# Designing a nanobody against an EthD domain-containing protein

The target is an EthD domain-containing protein from Actinomycetota: MRYDLTPATSEDPVTKIVWLLKKSDHLTTEEFQDWWLHSHAPHARKAPGLKRYVINFARQVDDLAGRPTTPCDWDGVAEQWFDDDEALNAAYSRPVSSDIRADTMAHVSRLERIIVREIDIEPIPDS

The starting nanobody, numbered sequentially along its chain: EVQLVESGGGLVQAGGSLRLSCVASGIDVEKNLMAWYRQPPGNERDWVATIYKDRTGYADSVKGRFTVSRDNAKNTLYLQMNSLEPEDTATYYCWDSKNFIWGQGTLVTVSS

Predicted starting complex, target first:
Amino acid sequence: MRYDLTPATSEDPVTKIVWLLKKSDHLTTEEFQDWWLHSHAPHARKAPGLKRYVINFARQVDDLAGRPTTPCDWDGVAEQWFDDDEALNAAYSRPVSSDIRADTMAHVSRLERIIVREIDIEPIPDS
Amino acid sequence: EVQLVESGGGLVQAGGSLRLSCVASGIDVEKNLMAWYRQPPGNERDWVATIYKDRTGYADSVKGRFTVSRDNAKNTLYLQMNSLEPEDTATYYCWDSKNFIWGQGTLVTVSS
Repeated sequence: MRYDLTPATSEDPVTKIVWLLKKSDHLTTEEFQDWWLHSHAPHARKAPGLKRYVINFARQVDDLAGRPTTPCDWDGVAEQWFDDDEALNAAYSRPVSSDIRADTMAHVSRLERIIVREIDIEPIPDS
Repeated sequence: EVQLVESGGGLVQAGGSLRLSCVASGIDVEKNLMAWYRQPPGNERDWVATIYKDRTGYADSVKGRFTVSRDNAKNTLYLQMNSLEPEDTATYYCWDSKNFIWGQGTLVTVSS
């Protein structure tokens, strides 16, 4: 039986952590975004085992498909991918992780996390 | 070189007051976001207060009791701590967000 001849591929990341951030009131949106991109992320991106890191800045859309939107209370979402839970734990157990957490707490008034199992659903192409 | 040096810690009775100082070198306290943190014995560092431009922010546990300020001419950050409680016992650290650097800390012990 020859069905197991698939070439070796890199394993997709199977562990993802999602952070929701609300900026502190003593910052403007521009100051919060500048801090995250230029001060915080350069340190956070160095985590060993980190496979992908995405910053999502919240933005307001006045209307979605003819329905008015409500303001979002969150200012941004961070996504980080790791090979497994062990890699995630190792990255977050480093001494510098305490400094990264502390830096976040000075800029963020609310911080939530979700450790997720990501399932990729292939869309149907446009006709 | 960038350096932060805290001072002003000590032993104080509950209800008392202390003022902590953080003298900065190679950092402009006027331009940077500066913050105070504290690390209670056996715990992680907790955010206490931030000053940036003309704005300040405080942790809920210290609002109304602690005041962060700075003296730009002396390049020094201050934390005025009033109505101290035993739960305020910690090593207090100054933090510069731009350079990602801590001071060495100053110990505050509040006796009941």

Every structure and outcome here is a computed prediction, and nothing has been measured in the lab.

## Round 1: p.Tyr52Phe

The binder's Tyr52, in CDR2, rests against the target's Leu27 and Glu31. Assuming the binder acquires p.Tyr52Phe, the complex is predicted to be more stable, and this variant becomes the baseline, the design on which later substitutions are made.

Phe52 keeps the same partners, while a salt bridge from the binder's Glu44 to the target's Arg101 disappears. The contacts do not explain the gain, though losing the hydroxyl may make the ring easier to bury.

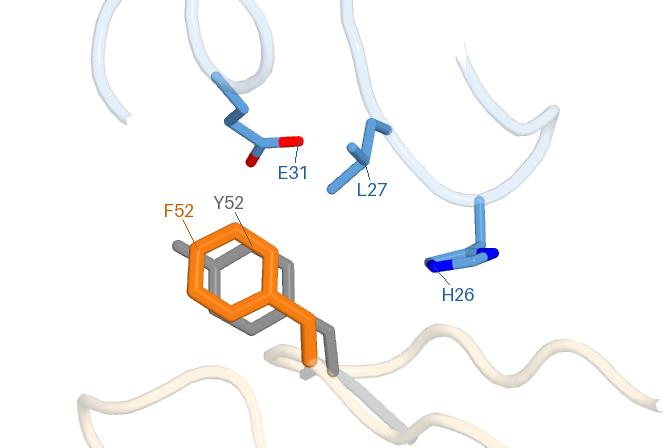
p.Tyr52Phe beside the target's His26, Leu27 and Glu31, with the old side chain in gray, the new one in orange and target residues in blue. Here and below, any dashes link polar atoms that lie close in one sampled model; only those that persist from model to model count as bonds in the text.

## Round 2: p.Thr50Gln

Thr50, also in the binder's CDR2, lies against the target's His26. Under p.Thr50Gln, predicted affinity falls sharply, and threonine stays.

Gln50 touches the target's His26 and Ala106, hydrogen bonding to the former and to the backbone of the latter. However, the binder's Trp95 loses its hydrogen bond to the target's Asp103. The longer side chain may make its new contacts at the expense of the surrounding fit.

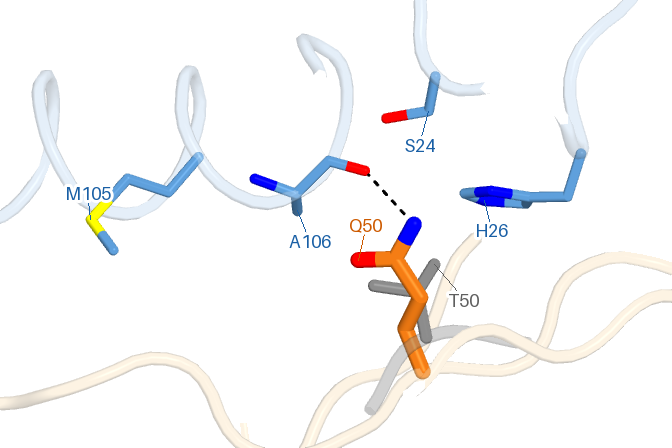
p.Thr50Gln with the target's Ser24, His26, Met105 and Ala106.

## Round 3: p.Arg55His

The binder's Arg55, in CDR2, forms a salt bridge with the target's Glu31, leans on its His26 and hydrogen bonds to that residue's backbone. In the model, p.Arg55His seems strongly unfavorable to binding, so it is dropped.

No reliable pose emerges. Histidine is shorter and mostly uncharged at neutral pH, which probably makes it a poor partner for the glutamate.

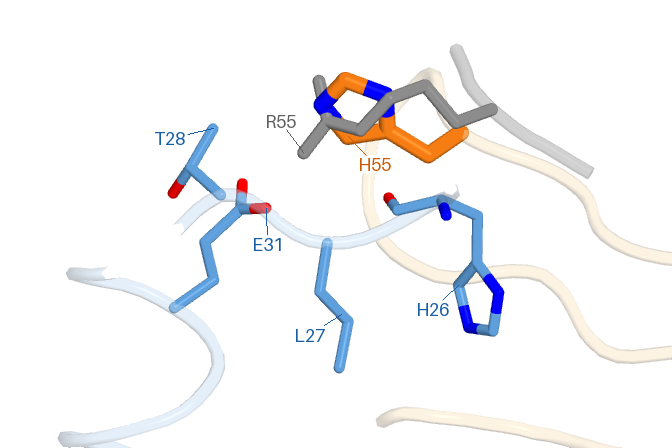
p.Arg55His near the target's His26, Leu27, Thr28 and Glu31.

## Round 4: p.Arg55Asn

This substitution puts a small amide in place of the arginine that links the binder to the target's His26 and Glu31. In the p.Arg55Asn variant, predicted recognition of the target is much poorer, and Arg55 remains.

The binder's placement is again uncertain. Asparagine can donate hydrogen bonds, but it likely lacks the reach and charge this site needs.

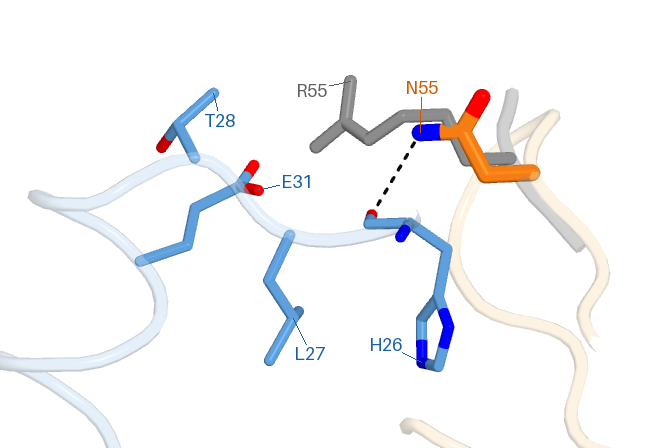
p.Arg55Asn and the target's His26, Leu27, Thr28 and Glu31.

## Round 5: p.Phe100Asp

In the binder's CDR3, Phe100 nestles against the target's His43, Asp99, Ile100 and Asp103. The p.Phe100Asp variant is expected to bind far less avidly than the baseline and is discarded.

The model cannot settle on a complex. Aspartate removes a broad nonpolar surface and brings negative charge toward the target's own aspartates, and either could be costly.

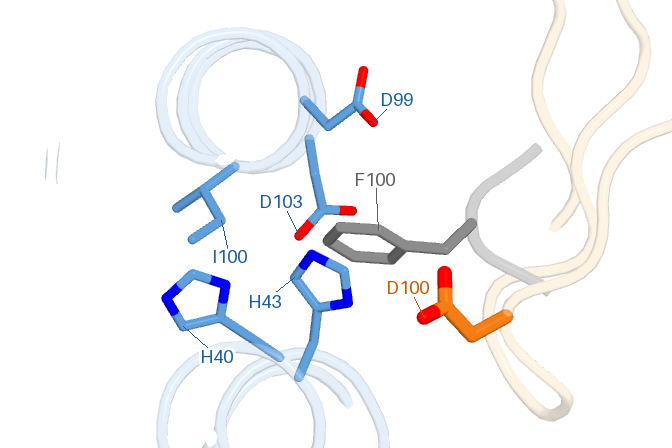
p.Phe100Asp among the target's His40, His43, Asp99, Ile100 and Asp103.

## Round 6: p.Gly57Asp

The binder's Gly57, in CDR2, only grazes the target's His26. If the binder takes on p.Gly57Asp, the modelled complex is about as stable as before, so the baseline keeps glycine.

Asp57 makes fuller contact with that histidine, to no clear benefit. The position may lie at the rim of the interface, where a small charged group can stay hydrated and contribute little.

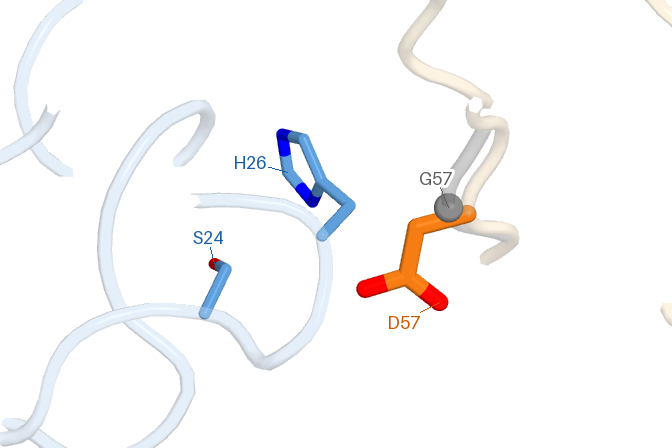
p.Gly57Asp next to the target's Ser24 and His26.

## Round 7: p.Arg55Glu

Here the charge is reversed at the binder's Arg55, the partner of the target's His26 and Glu31. Under p.Arg55Glu, computed affinity drops steeply, and the substitution is set aside.

There is no trustworthy pose to inspect. Repulsion from the target's Glu31 is plausible, but histidine and asparagine also fare badly, so losing the positive charge may be enough.

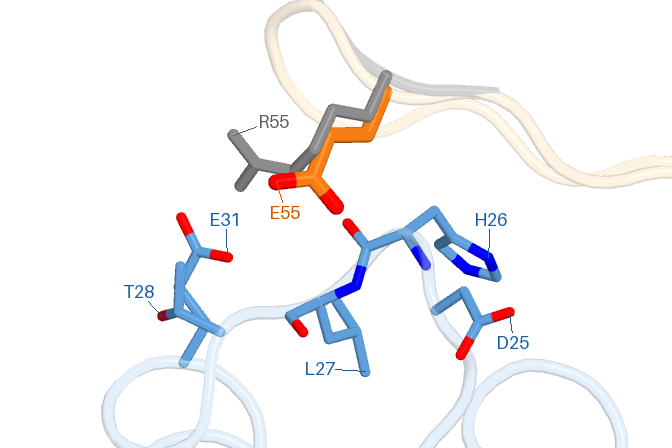
p.Arg55Glu laid onto the earlier design's pose, with the target's Asp25, His26, Leu27, Thr28 and Glu31.

## Round 8: p.Phe100Leu

An aliphatic side chain replaces the binder's ring that contacts the target's His43, Asp99, Ile100 and Asp103. The prediction suggests that p.Phe100Leu is unfavorable to binding, and Phe100 is retained.

Leu100 still meets the target's His43 and Asp103 but no longer reaches Asp99 or Ile100. The penalty is milder than with aspartate, suggesting that nonpolar character helps and that the ring's breadth adds something more.

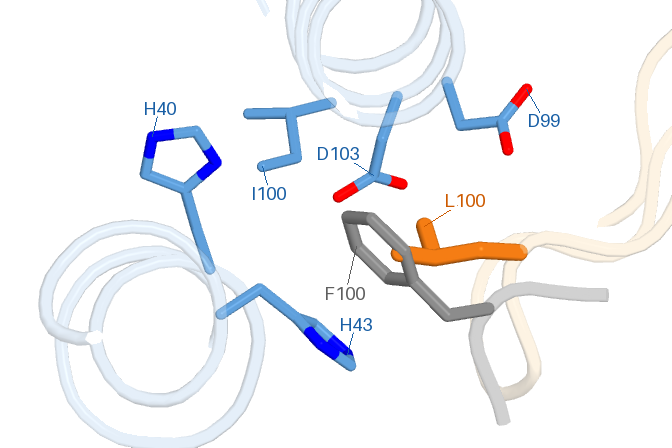
p.Phe100Leu with the target's His40, His43, Asp99, Ile100 and Asp103.

## Round 9: p.Thr50Asn

The binder's Thr50, which sits against the target's His26, now becomes asparagine. With p.Thr50Asn, modelled recognition of the target is far poorer, and the baseline is unchanged.

Asn50 hydrogen bonds to the target's His26 and Ala106 backbone. Meanwhile, the binder's Trp47 loses contact with Ala106, and its Trp95 loses the hydrogen bond to the target's Asp103. As with glutamine, new hydrogen bonds apparently cannot make up for disturbed neighbors.

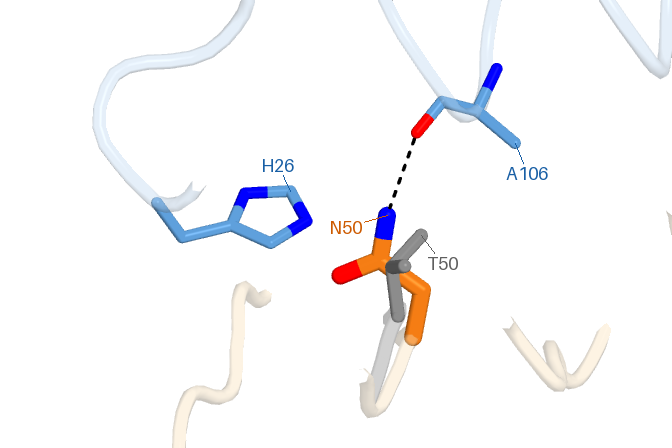
p.Thr50Asn alongside the target's His26 and Ala106.

## Round 10: p.Phe52Met

The binder's Phe52, carried forward from round 1, touches the target's Leu27 and Glu31. The p.Phe52Met variant is predicted to bind about as well as the baseline, which keeps phenylalanine.

Met52 preserves both contacts. An aromatic ring therefore seems optional, as long as a nonpolar side chain can reach the same surface.

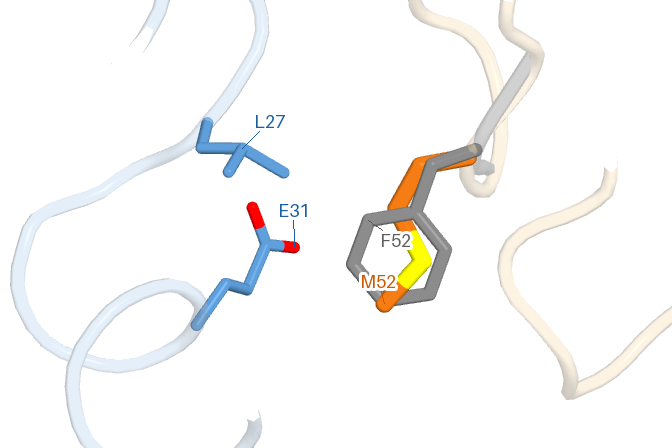
p.Phe52Met beside the target's Leu27 and Glu31.

## Round 11: p.Phe52Leu

Leucine now replaces the same binder ring facing the target's Leu27 and Glu31. Should the binder acquire p.Phe52Leu, the complex is expected to be less stable, so Phe52 stays.

Leu52 only brushes those residues, and the return of the salt bridge between the binder's Glu44 and the target's Arg101 does not compensate. Shorter than phenylalanine or methionine, leucine probably falls short of the surface.

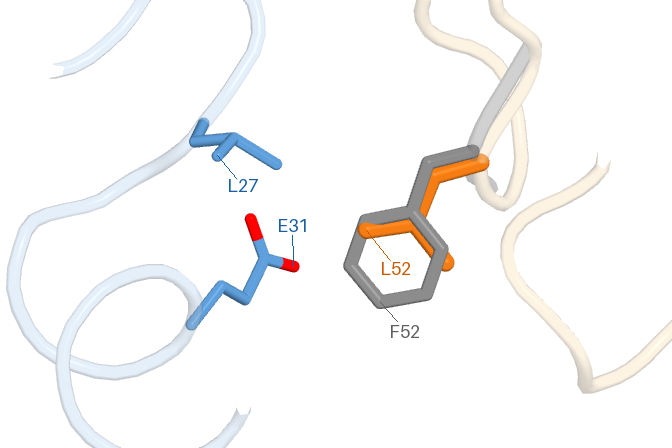
p.Phe52Leu and the target's Leu27 and Glu31.

## Round 12: p.Arg55Gln

Glutamine brings a longer amide than asparagine to the binder's position 55, where arginine engages the target's His26 and Glu31. Under p.Arg55Gln, predicted affinity moves far downward, and the substitution is not kept.

The model offers no dependable arrangement of the chains. Extra length without a positive charge appears insufficient.

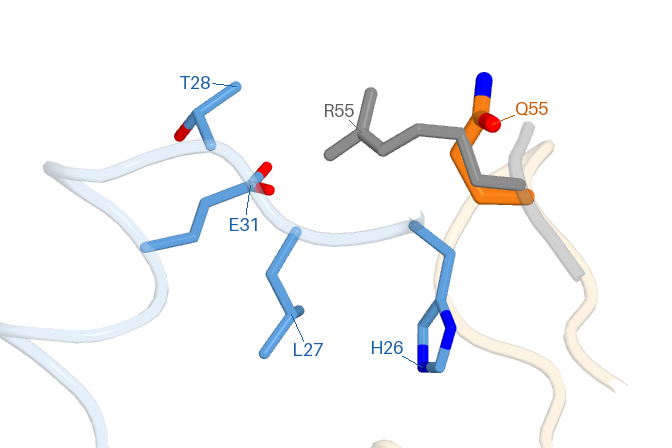
p.Arg55Gln near the target's His26, Leu27, Thr28 and Glu31.

## Round 13: p.Leu33Phe

The binder's Leu33, in CDR1, contacts the target's His107. Placed in the baseline, p.Leu33Phe appears favorable to predicted binding, and the variant becomes the new baseline.

Phe33 keeps His107 and extends to the target's Leu27, Glu31 and Trp35. New hydrogen bonds run from binder to target: Thr50 to the Ala106 backbone, Ser97 to Trp35, and the Lys98 backbone to His43. In exchange, the binder's Phe52 loses the target's Leu27, and its Lys53 loses a salt bridge to the target's Glu31. The ring likely fills space that leucine leaves open, letting nearby residues settle into place.

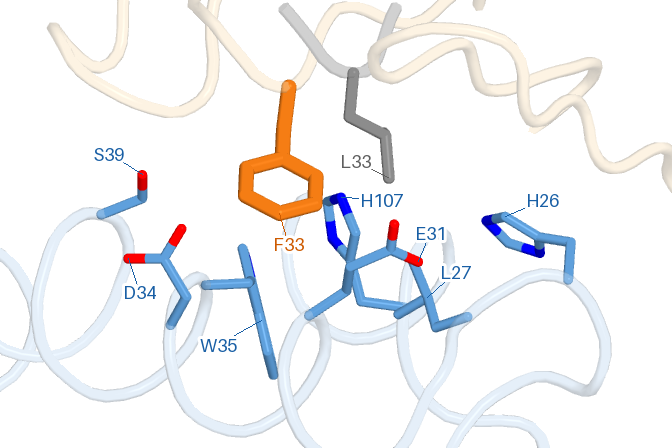
p.Leu33Phe surrounded by the target's His26, Leu27, Glu31, Asp34, Trp35, Ser39 and His107.

## Round 14: p.Thr50Trp

The binder's Thr50 now both touches the target's His26 and hydrogen bonds to its Ala106 backbone. In the p.Thr50Trp variant, computed recognition of the target is much weaker, so threonine remains.

The prediction yields no convincing complex. The bulky indole probably cannot fit where even the smaller amides disturb the interface.

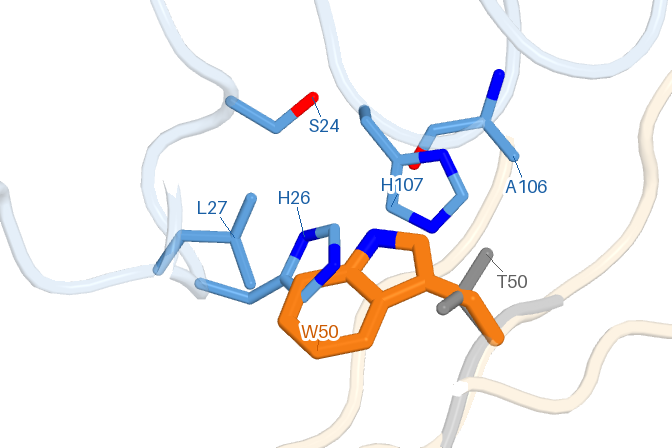
p.Thr50Trp laid onto the earlier design's pose, with the target's Ser24, His26, Leu27, Ala106 and His107.

## Round 15: p.Phe33Ile

The binder's Phe33 spans the target's Leu27, Glu31, Trp35 and His107. The p.Phe33Ile variant is predicted to bind much less avidly than the baseline and goes no further.

Its position on the target is unresolved. Isoleucine is smaller than phenylalanine and branches closer to the backbone than the original leucine, so both size and shape may count against it.

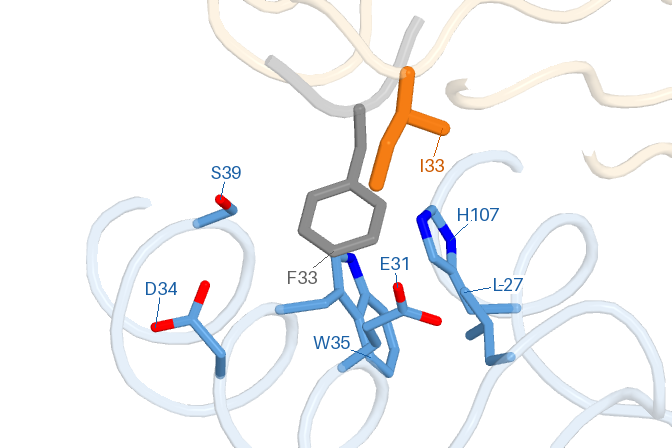
p.Phe33Ile with the target's Leu27, Glu31, Asp34, Trp35, Ser39 and His107.

## Round 16: p.Thr50Leu

Leucine takes the place of the binder's Thr50, which meets the target's His26 and Ala106 backbone. Assuming the binder gains p.Thr50Leu, the modelled complex is far less stable, and Thr50 is kept.

Leu50 merely skims the target's Leu27, Ala106 and His107, and its side chain cannot hydrogen bond. Every replacement so far, polar or not, is larger than threonine, which points to a tight space suited to a compact residue with a hydroxyl.

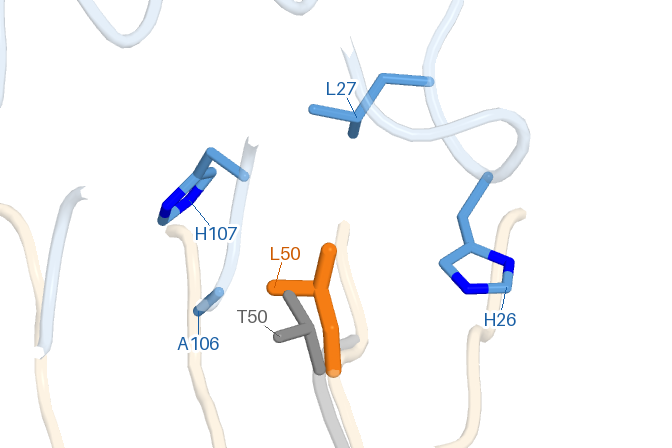
p.Thr50Leu among the target's His26, Leu27, Ala106 and His107.

## Round 17: p.Arg55Lys

In the current baseline, the binder's Arg55 engages the target through its salt bridge to Glu31. Under p.Arg55Lys, predicted affinity hardly moves, and arginine stays.

Lys55 keeps the salt bridge and also lies against the target's His26. Although the other replacements were made before Phe33 arrived, the contrast suggests that a positive charge on a long side chain is what matters here.

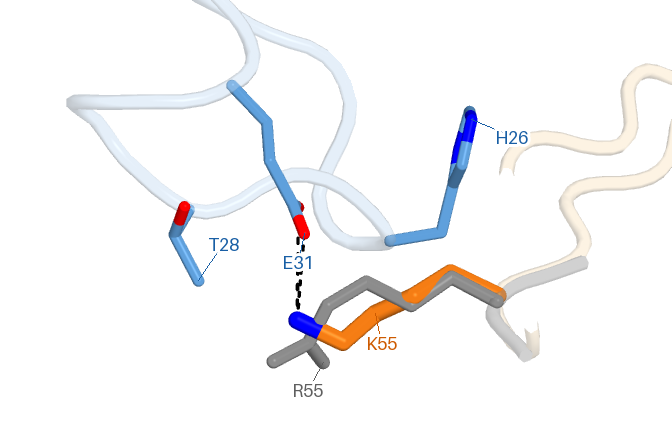
p.Arg55Lys beside the target's His26, Thr28 and Glu31.

## Round 18: p.Phe100Arg

The binder's Phe100 still covers the target's His43, Asp99, Ile100 and Asp103. According to the model, p.Phe100Arg looks highly unfavorable to binding, so phenylalanine is retained.

Arg100 touches the target's His43 and forms a salt bridge with Asp103, but the binder shifts. Its Phe33 trades the target's Trp35 for Ala106, its Thr50 loses the hydrogen bond to the Ala106 backbone, and its Trp95 loses contact with the target's Asp99. Despite its acidic residues, this patch seems to prefer a flat nonpolar face to either charge.

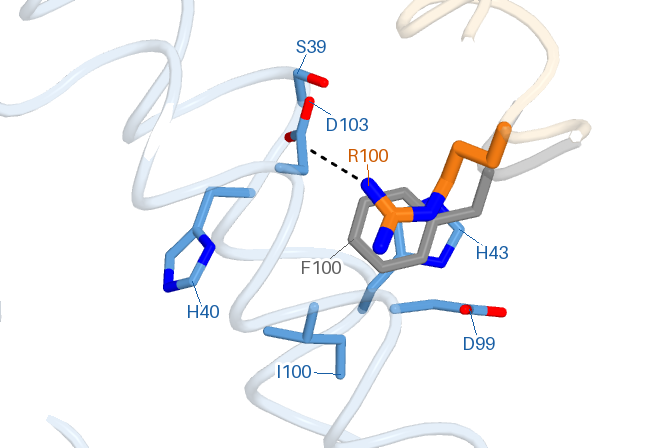
p.Phe100Arg with the target's Ser39, His40, His43, Asp99, Ile100 and Asp103.

## What the target wants

The best design carries p.Leu33Phe/p.Tyr52Phe. It is predicted to bind far better than the starting nanobody, with moderate confidence in the modelled interface.

Its sequence is: EVQLVESGGGLVQAGGSLRLSCVASGIDVEKNFMAWYRQPPGNERDWVATIFKDRTGYADSVKGRFTVSRDNAKNTLYLQMNSLEPEDTATYYCWDSKNFIWGQGTLVTVSS

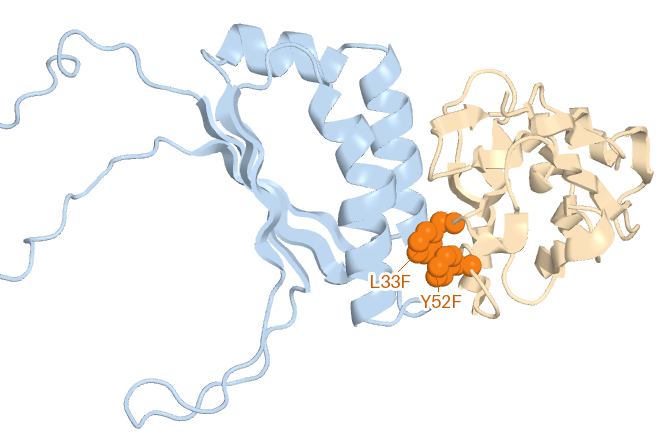
The final complex, with the target in pale blue, the binder in pale orange and the side chains that differ from the start as orange spheres.

The predictions favor phenylalanine at the binder's positions 33 and 100, the first spanning the target's Leu27, Glu31, Trp35 and His107, the second covering its His43, Asp99, Ile100 and Asp103. In CDR2, they favor compact threonine at 50, a nonpolar side chain with reach (phenylalanine or methionine) at 52, and arginine or lysine at 55 to pair with the target's Glu31. Position 57 accepts glycine or aspartate.

The binder's framework residues Tyr37, Trp47 and Trp102 line the target's helical surface from Asp99 to Ala106, while Trp95, Ser97 and Lys98 in CDR3 hydrogen bond to the target's Asp103, Trp35, His43 and His38 backbone. None of these binder residues is varied, so their preferences remain unknown.

The predictions argue against larger side chains at binder position 50, neutral or acidic ones at 55, charge at 100, and branched aliphatic residues in place of the rings at 33, 52 and 100. On this largely helical surface, they favor a close fit over an extra hydrogen bond or salt bridge that unsettles its neighbors.